Nanobody variants against UPF0758 protein Swol_1642

The target is UPF0758 protein Swol_1642 from Syntrophomonas wolfei subsp. wolfei.

Target sequence: MNEYFVNLNIKEMPETMRPREKLIARGEDKLDEAELLAIVLGSGTREMNALELARQLLARHGGSLRFLMSATLEELTAEKGIGMAKAVSIKAAIEMGRRVVGNIQLRRIIKSPEDVQEAVRELAMEEMRHYDREHFRVLYLDRKGGLITMQDISIGGLHSSIVHPREVFKTAVKKSAASMILVHNHPSGDPTPSQEDIEITRRLIEAGKIMGIEILDHVIIGEINYCSLKARGLI

Starting nanobody, numbered sequentially along the chain: QLQLVESGGGLVQAGGSLRLSCTASGSSGAMGWFRQGPGKEREFVAIIFSDGIDDYYVDSVKGRFTISRDNAKNTLYLQMNSLKSEDTAVYYCAAVKPGPILTVYWGKGTRVTVSS

Co-folded model of the target and the binder:
């Protein structure tokens, strides 16, 4: 472990600090993509150290690690300085990451207000905030809180649209959903719920109580923000 | 406490009709019919909202069954036409009582037997 002190520049690091030493001293979140890749490569060549090799590889591929998600062993070993050992190490690291991410996604349980908020952001917000008409979308969940499917029930407007309990519950019954999250956008950009939004939500909750299908929340998407009826105590 | 009493069940030939009634002891929000056939789990049949207008039916009964309610009498109805043997079940009335806590109340059921 190297110690680096200069009288007036203690925050500066030597250009020769190795990626492994930087990770130990500063943590993995302080490494750039080339430095991380250099650690996975393990070694360089006669002509380039591992960091120089990683930088060249990234430069040929747009400056990001993204290309590694689809790179084959053949494509990797075709790169100068990348032999089979390095290519295998890259493939293993990528697959480990895919499994970690996949396990997190497969085990997502939507049961808390925070889970609902995250699900709406991931599955609806970016798309629906840009719609020029009201869309009413339902996220259907199983008994474990896992997403079964999503469906747009109506386009047009909540009061003037065909947002009837029968359309909402049709898919819930067909797919054996245990719970639902209701989402719709306001094209005005203002996520403030109307009285009609509140009334239809309460009617759907009543039907859900009878049918054994819980409505976890109704989230109204504006341009920048959203409004949770449950968080506002409106339901 | 809301009490629900069903009536109108009986034995009927396939293709025939029956009208079920369910009288509640007080006003309610949404009301609905469920049924449980021999050896089966209880299944949804139809629901009607407190306005008496909005309704929903399971696909197998659409066009044959009509749900309605008379709010002045606190009574729910199910008109069952073109009955089939698969409609044989005990039919249960359900209702939600509005309030800070939504509670579902159930009747004891009325038996419908459709003979082929």
């Amino acid at each position: 472990m190297n110690e680096y002190f200069v009288n007036l520049n203690i925050k500066e690091m030597p250009e020769t600090m190795r990626p492994r030493e930087k990770l130990i001293a500063r943590g993995e979140d302080k490494l750039d993509e080339a430095e991380l890749l250099a650690i996975v490569l393990g070694s360089g060549t006669r002509e380039m150290n591992a960091l120089e090799l990683a930088r060249q590889l990234l430069a040929r591929h747009g400056g990001s690690l993204r290309f590694l998600m689809s790179a084959t062993l053949e494509e990797l070993t075709a790169e100068k300085g990348i032999g089979m050992a390095k290519a295998v190490s890259i493939k293993a690291a990528i697959e480990m990451g895919r499994r970690v991410v996949g396990n997190i996604q497969l085990r997502r349980i939507i049961k808390s207000p925070e889970d609902v908020q995250e699900a709406v952001r991931e599955l609806a917000m970016e798309e629906m905030r840009h719609y020029d008409r009201e869309h009413f979308r339902v996220l259907y969940l199983d008994r474990k809180g896992g997403l079964i499917t999503m469906q747009d029930i109506s386009i047009g407007g909540l009061h003037s649209s065909i947002v009837h309990p029968r359309e909402v519950f049709k898919t819930a019954v067909k797919k054996s959903a245990a719970s639902m999250i209701l989402v719709h956008n306001h094209p005005s950009g203002d996520p403030t719920p109307s009285q009609e939004d509140i009334e239809i939500t309460r009617r759907l909750i009543e039907a859900g109580k009878i049918m054994g299908i819980e409505i976890l929340d109704h989230v109204i998407i504006g341009e920048i923000n959203y409004c949770s009826l449950k968080a506002r105590g409106l339901i | 406490q809301l009490q629900l009493v069903e009536s109108g069940g009986g034995l009927v030939q396939a293709g025939g009709s029956l009208r079920l009634s369910c009288t509640a002891s007080g006003s309610s929000g949404a009301m609905g019919w469920f049924r449980q056939g021999p050896g089966k789990e209880r299944e949804f049949v139809a629901i009607i909202f407190s306005d008496g207008i909005d309704d929903y039916y399971v696909d197998s009964v659409k066009g044959r069954f009509t749900i309605s309610r008379d709010n002045a009498k606190n009574t729910l109805y199910l008109q069952m036409n073109s009955l089939k043997s698969e409609d044989t079940a005990v039919y249960y009335c359900a209702a939600v009582k509005p309030g800070p806590i939504l509670t579902v109340y159930w009747g004891k059921g009325t038996r419908v037997t459709v003979s082929s």

All structures and binding effects here are computed predictions, so experiments might show something different.

Step 1. Q: Does Phe49→Thr + Pro98→Trp help or harm the starting binder? A: It greatly harms predicted binding, so the start remains the working design. Binder Phe49 lies against target Pro165, Arg203 and Ala207, while binder Pro98 grazes target Glu206. The variant has no reliable placement, so contacts cannot show which mutation is responsible.

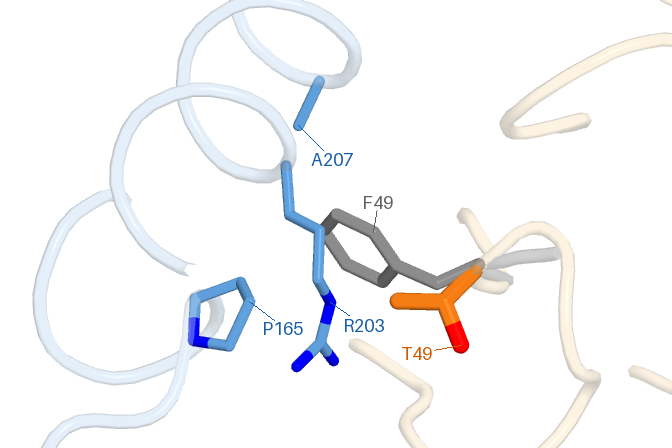
Phe49→Thr overlaid on the earlier pose, with the old side chain gray, the new one orange and target Pro165, Arg203 and Ala207 blue. Each close-up shows one of several predicted models, with close polar atoms joined by dashes; the text follows the consensus of the predictions, so the two can differ.

Step 2. Q: Does Ile47→Met + Asp54→Ser weaken binding? A: Yes, predicted binding falls sharply. Binder Ile47 touches target Ala207 and Ile210, and binder Asp54 forms a salt bridge with target Arg203. No dependable complex emerges, but neutral serine cannot keep that charge pairing, which may contribute.

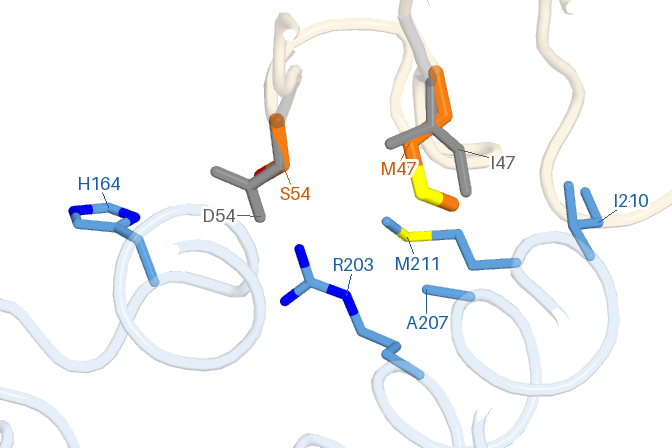
Ile47→Met + Asp54→Ser overlaid on the earlier pose, near target Arg203, Ala207 and Ile210.

Step 3. Q: Is Ile47→Pro + Asp54→Leu expected to keep, gain or lose binding? A: It is expected to lose a great deal, and its position on the target is uncertain. Leucine cannot replace the salt bridge to target Arg203, and proline may distort the binder strand facing target Ala207 and Ile210.

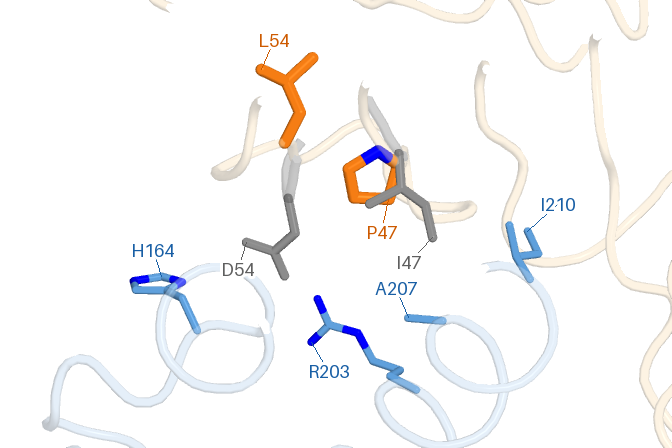
Ile47→Pro + Asp54→Leu overlaid on the earlier pose, near target Arg203, Ala207 and Ile210.

Step 4. Q: With Pro98→Trp alone, would the binder hold on more firmly? A: Yes, far more firmly in the prediction, and this becomes the working design. Where proline only brushes target Glu206, tryptophan rests against target Arg202, Ile205 and Glu206 and hydrogen-bonds to that glutamate. Binder Asp55 also gains a salt bridge to target Arg166. A broad ring with a hydrogen-bond donor seems to suit this helical surface, which points to Thr49 as the problem in step 1.

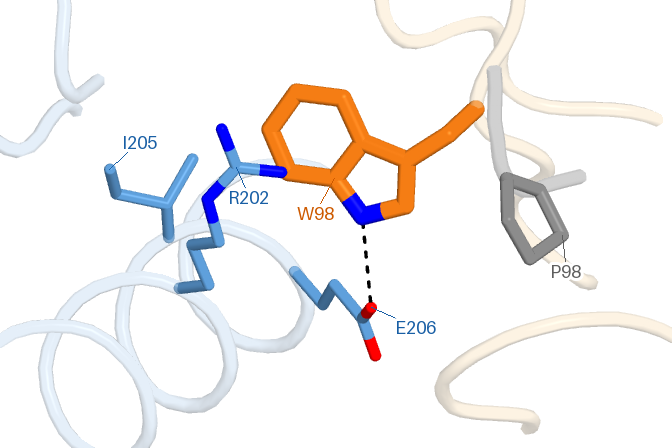
Pro98→Trp beside target Arg202, Ile205 and Glu206.

Step 5. Q: Does Ile47→Val + Phe49→Thr help or harm binding? A: It harms predicted binding severely. In the working design, binder Ile47 meets target Ala207, Ile210 and Met211, and binder Phe49 covers target Pro165, Arg203 and Ala207. Smaller side chains may underfill this patch, though there is no trustworthy structure to confirm it.

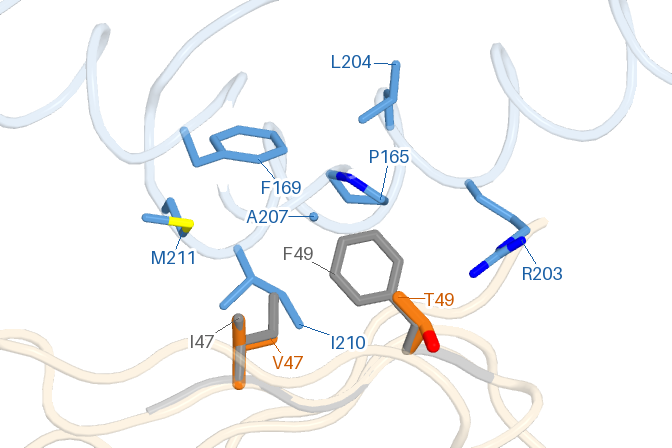
Ile47→Val + Phe49→Thr overlaid on the earlier pose, near target Pro165, Arg203, Ala207 and Ile210.

Step 6. Q: Does Tyr56→Trp + Val104→Asn weaken binding? A: No, it strengthens predicted binding, and both mutations are carried forward. Binder Trp56 keeps tyrosine's contacts with target Arg166 and Phe169, trading target Lys170, Val173 and Met211 for Pro165 and Ala207. Binder Asn104 touches target Lys209, as valine does. The larger ring plausibly fits better, but neither mutation is tested alone.

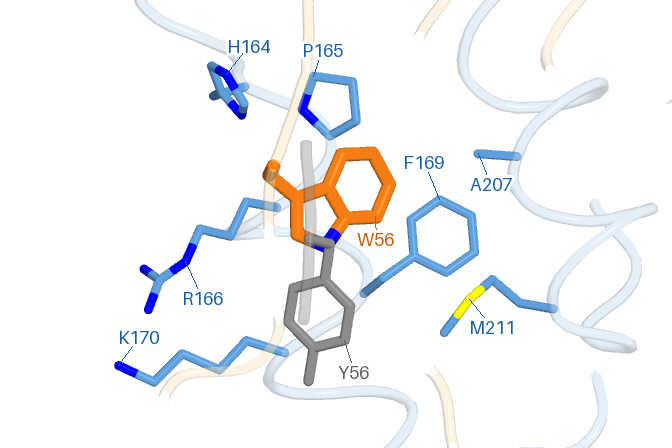
Tyr56→Trp among target Pro165, Arg166, Phe169 and Ala207.

Step 7. Q: Should we expect Phe49→Met + Asn104→Leu to keep, gain or lose binding? A: A gain is predicted, and both join the working design. Their partners are unchanged: target Pro165, Arg203 and Ala207 for binder Met49, and target Lys209 for binder Leu104. Binder Trp56 adds contact with target Met211. Flexible methionine may settle more snugly, or leucine may better match lysine's hydrocarbon stem; the contacts leave this open.

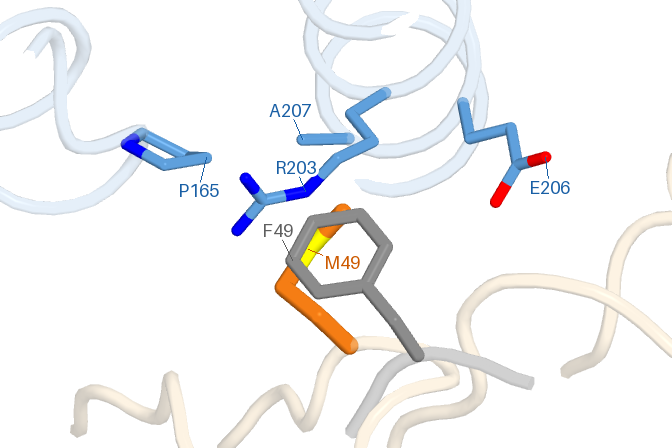
Phe49→Met beside target Pro165, Arg203 and Ala207.

Step 8. Q: Would Ile47→Glu + Asp54→Ile give a firmer hold? A: No, the modelled hold is far weaker, with no convincing bound arrangement. Glutamate would put a charge against nonpolar target Ala207 and Ile210, while isoleucine removes the charge paired with target Arg203. Either could be costly.

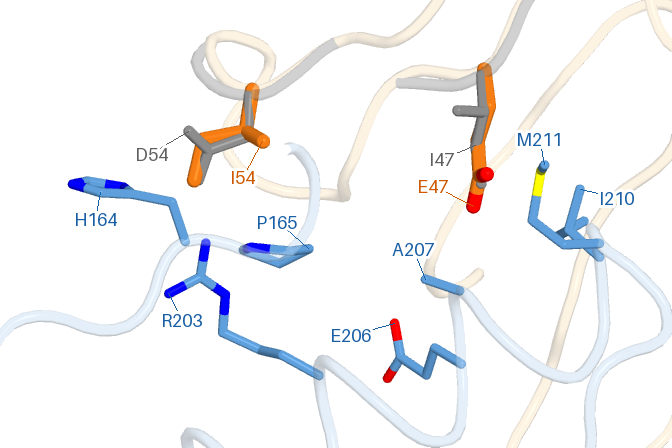
Ile47→Glu + Asp54→Ile overlaid on the earlier pose, near target Arg203, Ala207 and Ile210.

Step 9. Q: Plainly, does Ile47→Val + Trp98→Arg help or harm? A: It does great harm to predicted binding. Binder Val47 keeps target Ile210 but no longer reaches Ala207. Binder Arg98 forms a salt bridge with target Glu206, yet loses tryptophan's packing against target Arg202, Ile205 and Glu206. The new charge pair apparently cannot repay the packing lost across both sites.

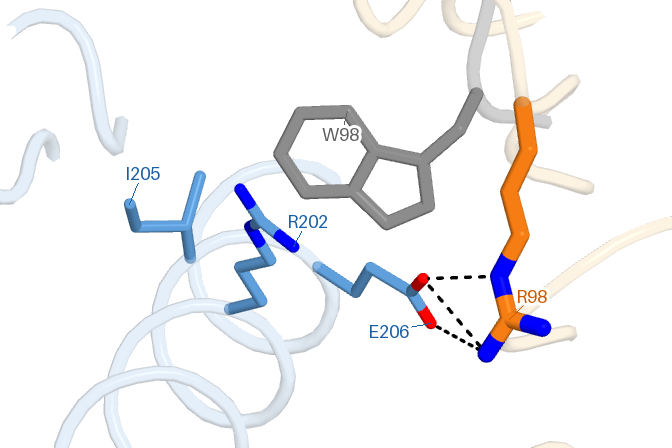
Trp98→Arg beside target Arg202, Ile205 and Glu206.

Step 10. Q: Does Met49→Val + Trp56→Tyr weaken binding? A: Yes, by a wide margin in the prediction. Binder Val49 loses target Arg203 and Ala207 and scarcely reaches Pro165. Binder Tyr56 gives up target Pro165, Phe169 and Ala207 while picking up Val173. Binder Asp54 also switches from target Arg203 to His164. Together, the smaller residues probably leave this patch poorly covered.

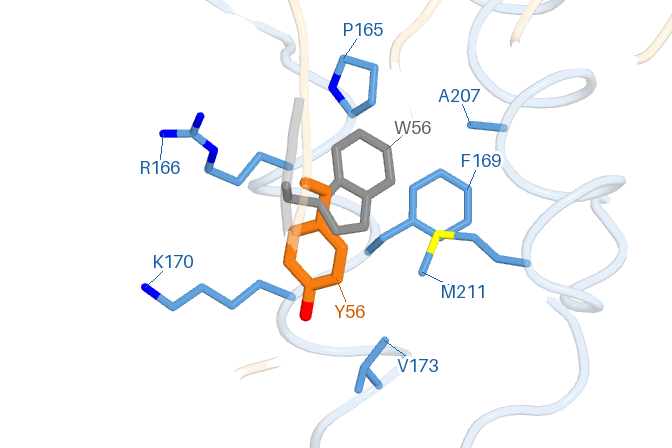
Trp56→Tyr among target Pro165, Arg166, Phe169, Val173 and Met211.

Step 11. Q: Is Met31→Ile + Asp54→Tyr likely to keep, gain or lose binding? A: A large loss is predicted. Binder Ile31 meets target Glu206 and Ile210, where methionine only skims Ile210. Binder Tyr54 lies against target His164 and Pro165, giving up the Arg203 salt bridge, and binder Ala30 loses its backbone hydrogen bond to target Glu206. The lost polar links may outweigh the added packing.

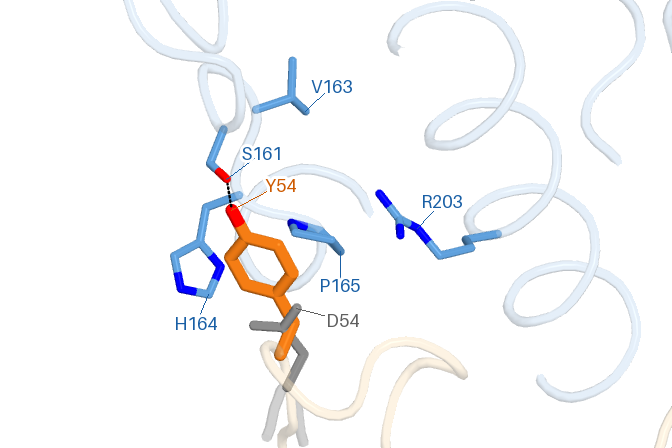
Asp54→Tyr near target His164, Pro165 and Arg203.

Step 12. Q: With Ala94→Glu + Leu104→Phe, would the binder grip more firmly? A: No, its predicted grip is much looser. Binder Ala94 lightly touches target Ile210, and binder Leu104 rests on target Lys209. A charge near that isoleucine or a bulky ring near the lysine may fit poorly, but the variant cannot be placed reliably.

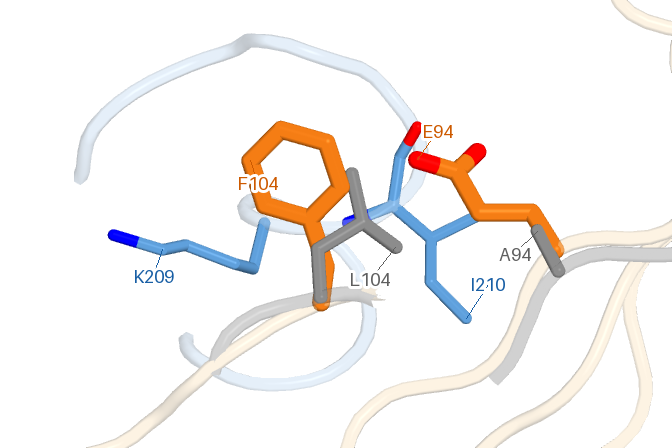
Ala94→Glu + Leu104→Phe overlaid on the earlier pose, near target Lys209 and Ile210.

Step 13. Q: Does Val96→His help or harm binding? A: This single mutation greatly harms predicted binding. Binder Val96 nestles among target Glu206, Lys209 and Ile210. Histidine loses the lysine contact, and binder Leu102 loses target Glu206 while gaining a backbone hydrogen bond to target Lys209. These modest shifts hardly explain the drop; the site may prefer a compact, nonpolar residue.

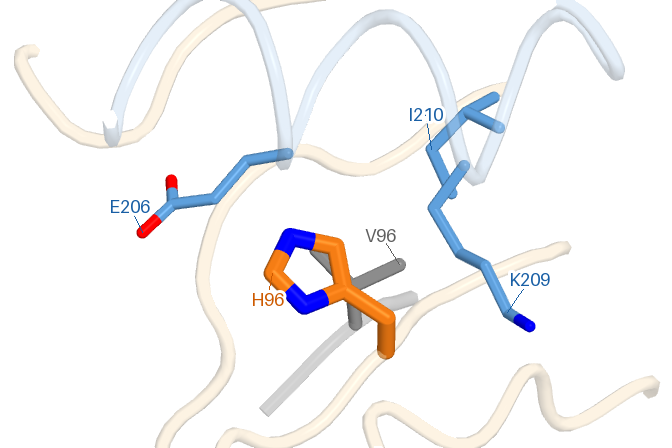
Val96→His among target Glu206, Lys209 and Ile210.

Step 14. Q: Does Asp51→Tyr + Leu104→Val weaken binding? A: Yes, computed binding is far weaker. Binder Asp51 forms a salt bridge with target Arg203, which tyrosine merely brushes. Binder Val104 retains leucine's contact with target Lys209. The missing charge pair is the likelier cause, although it is not isolated.

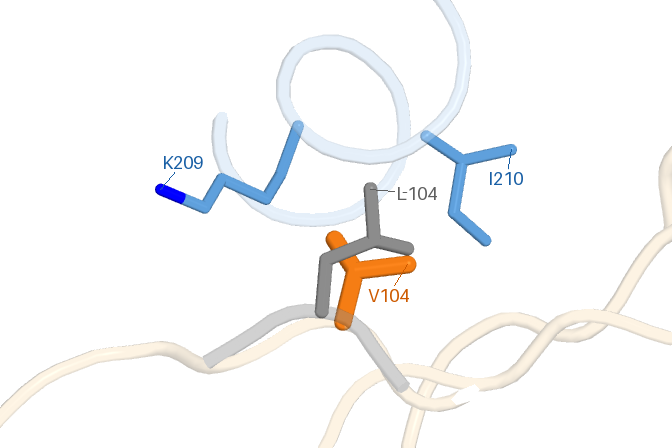
Leu104→Val beside target Lys209 and Ile210.

The best design overall is the working design from step 7. It carries Phe49→Met + Tyr56→Trp + Pro98→Trp + Val104→Leu and is predicted to bind far better than the start, with a confidently modelled interface.

Final sequence: QLQLVESGGGLVQAGGSLRLSCTASGSSGAMGWFRQGPGKEREFVAIIMSDGIDDWYVDSVKGRFTISRDNAKNTLYLQMNSLKSEDTAVYYCAAVKWGPILTLYWGKGTRVTVSS

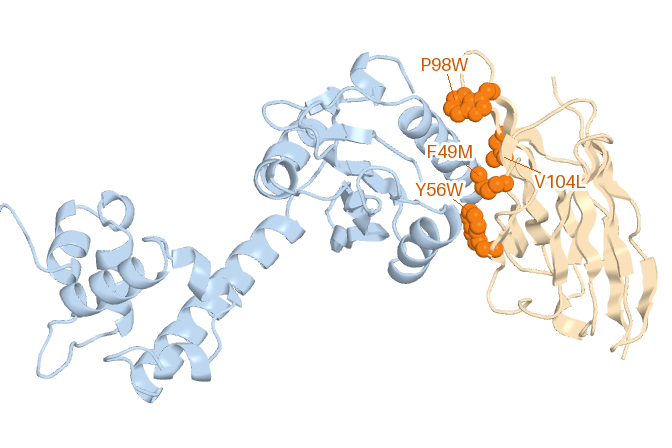
The whole final complex, with the target pale blue, the binder pale orange and side chains that differ from the start as orange spheres.

For this target, the predictions favor close packing over its helices, supported by charge pairs. Tryptophan suits binder position 98, covering target Arg202, Ile205 and Glu206, and is the only gain shown by a single mutation. Paired mutations support binder Met49 and Trp56 around target Pro165 and Ala207, and binder Leu104 against target Lys209. Nonpolar binder Ile47 and Val96 cover target Ile210, while acidic binder Asp51 and Asp54 pair with target Arg203. Binder Ala30, Phe34, Phe44 and Leu102 also make contact but are never varied.

The predictions argue against threonine at binder position 49 and histidine at 96. Less certainly, since these mutations come in pairs, they also discourage removing either aspartate, replacing Ile47, shrinking Met49 or Trp56, exchanging Trp98 for arginine, or combining Glu94 with Phe104 in the binder.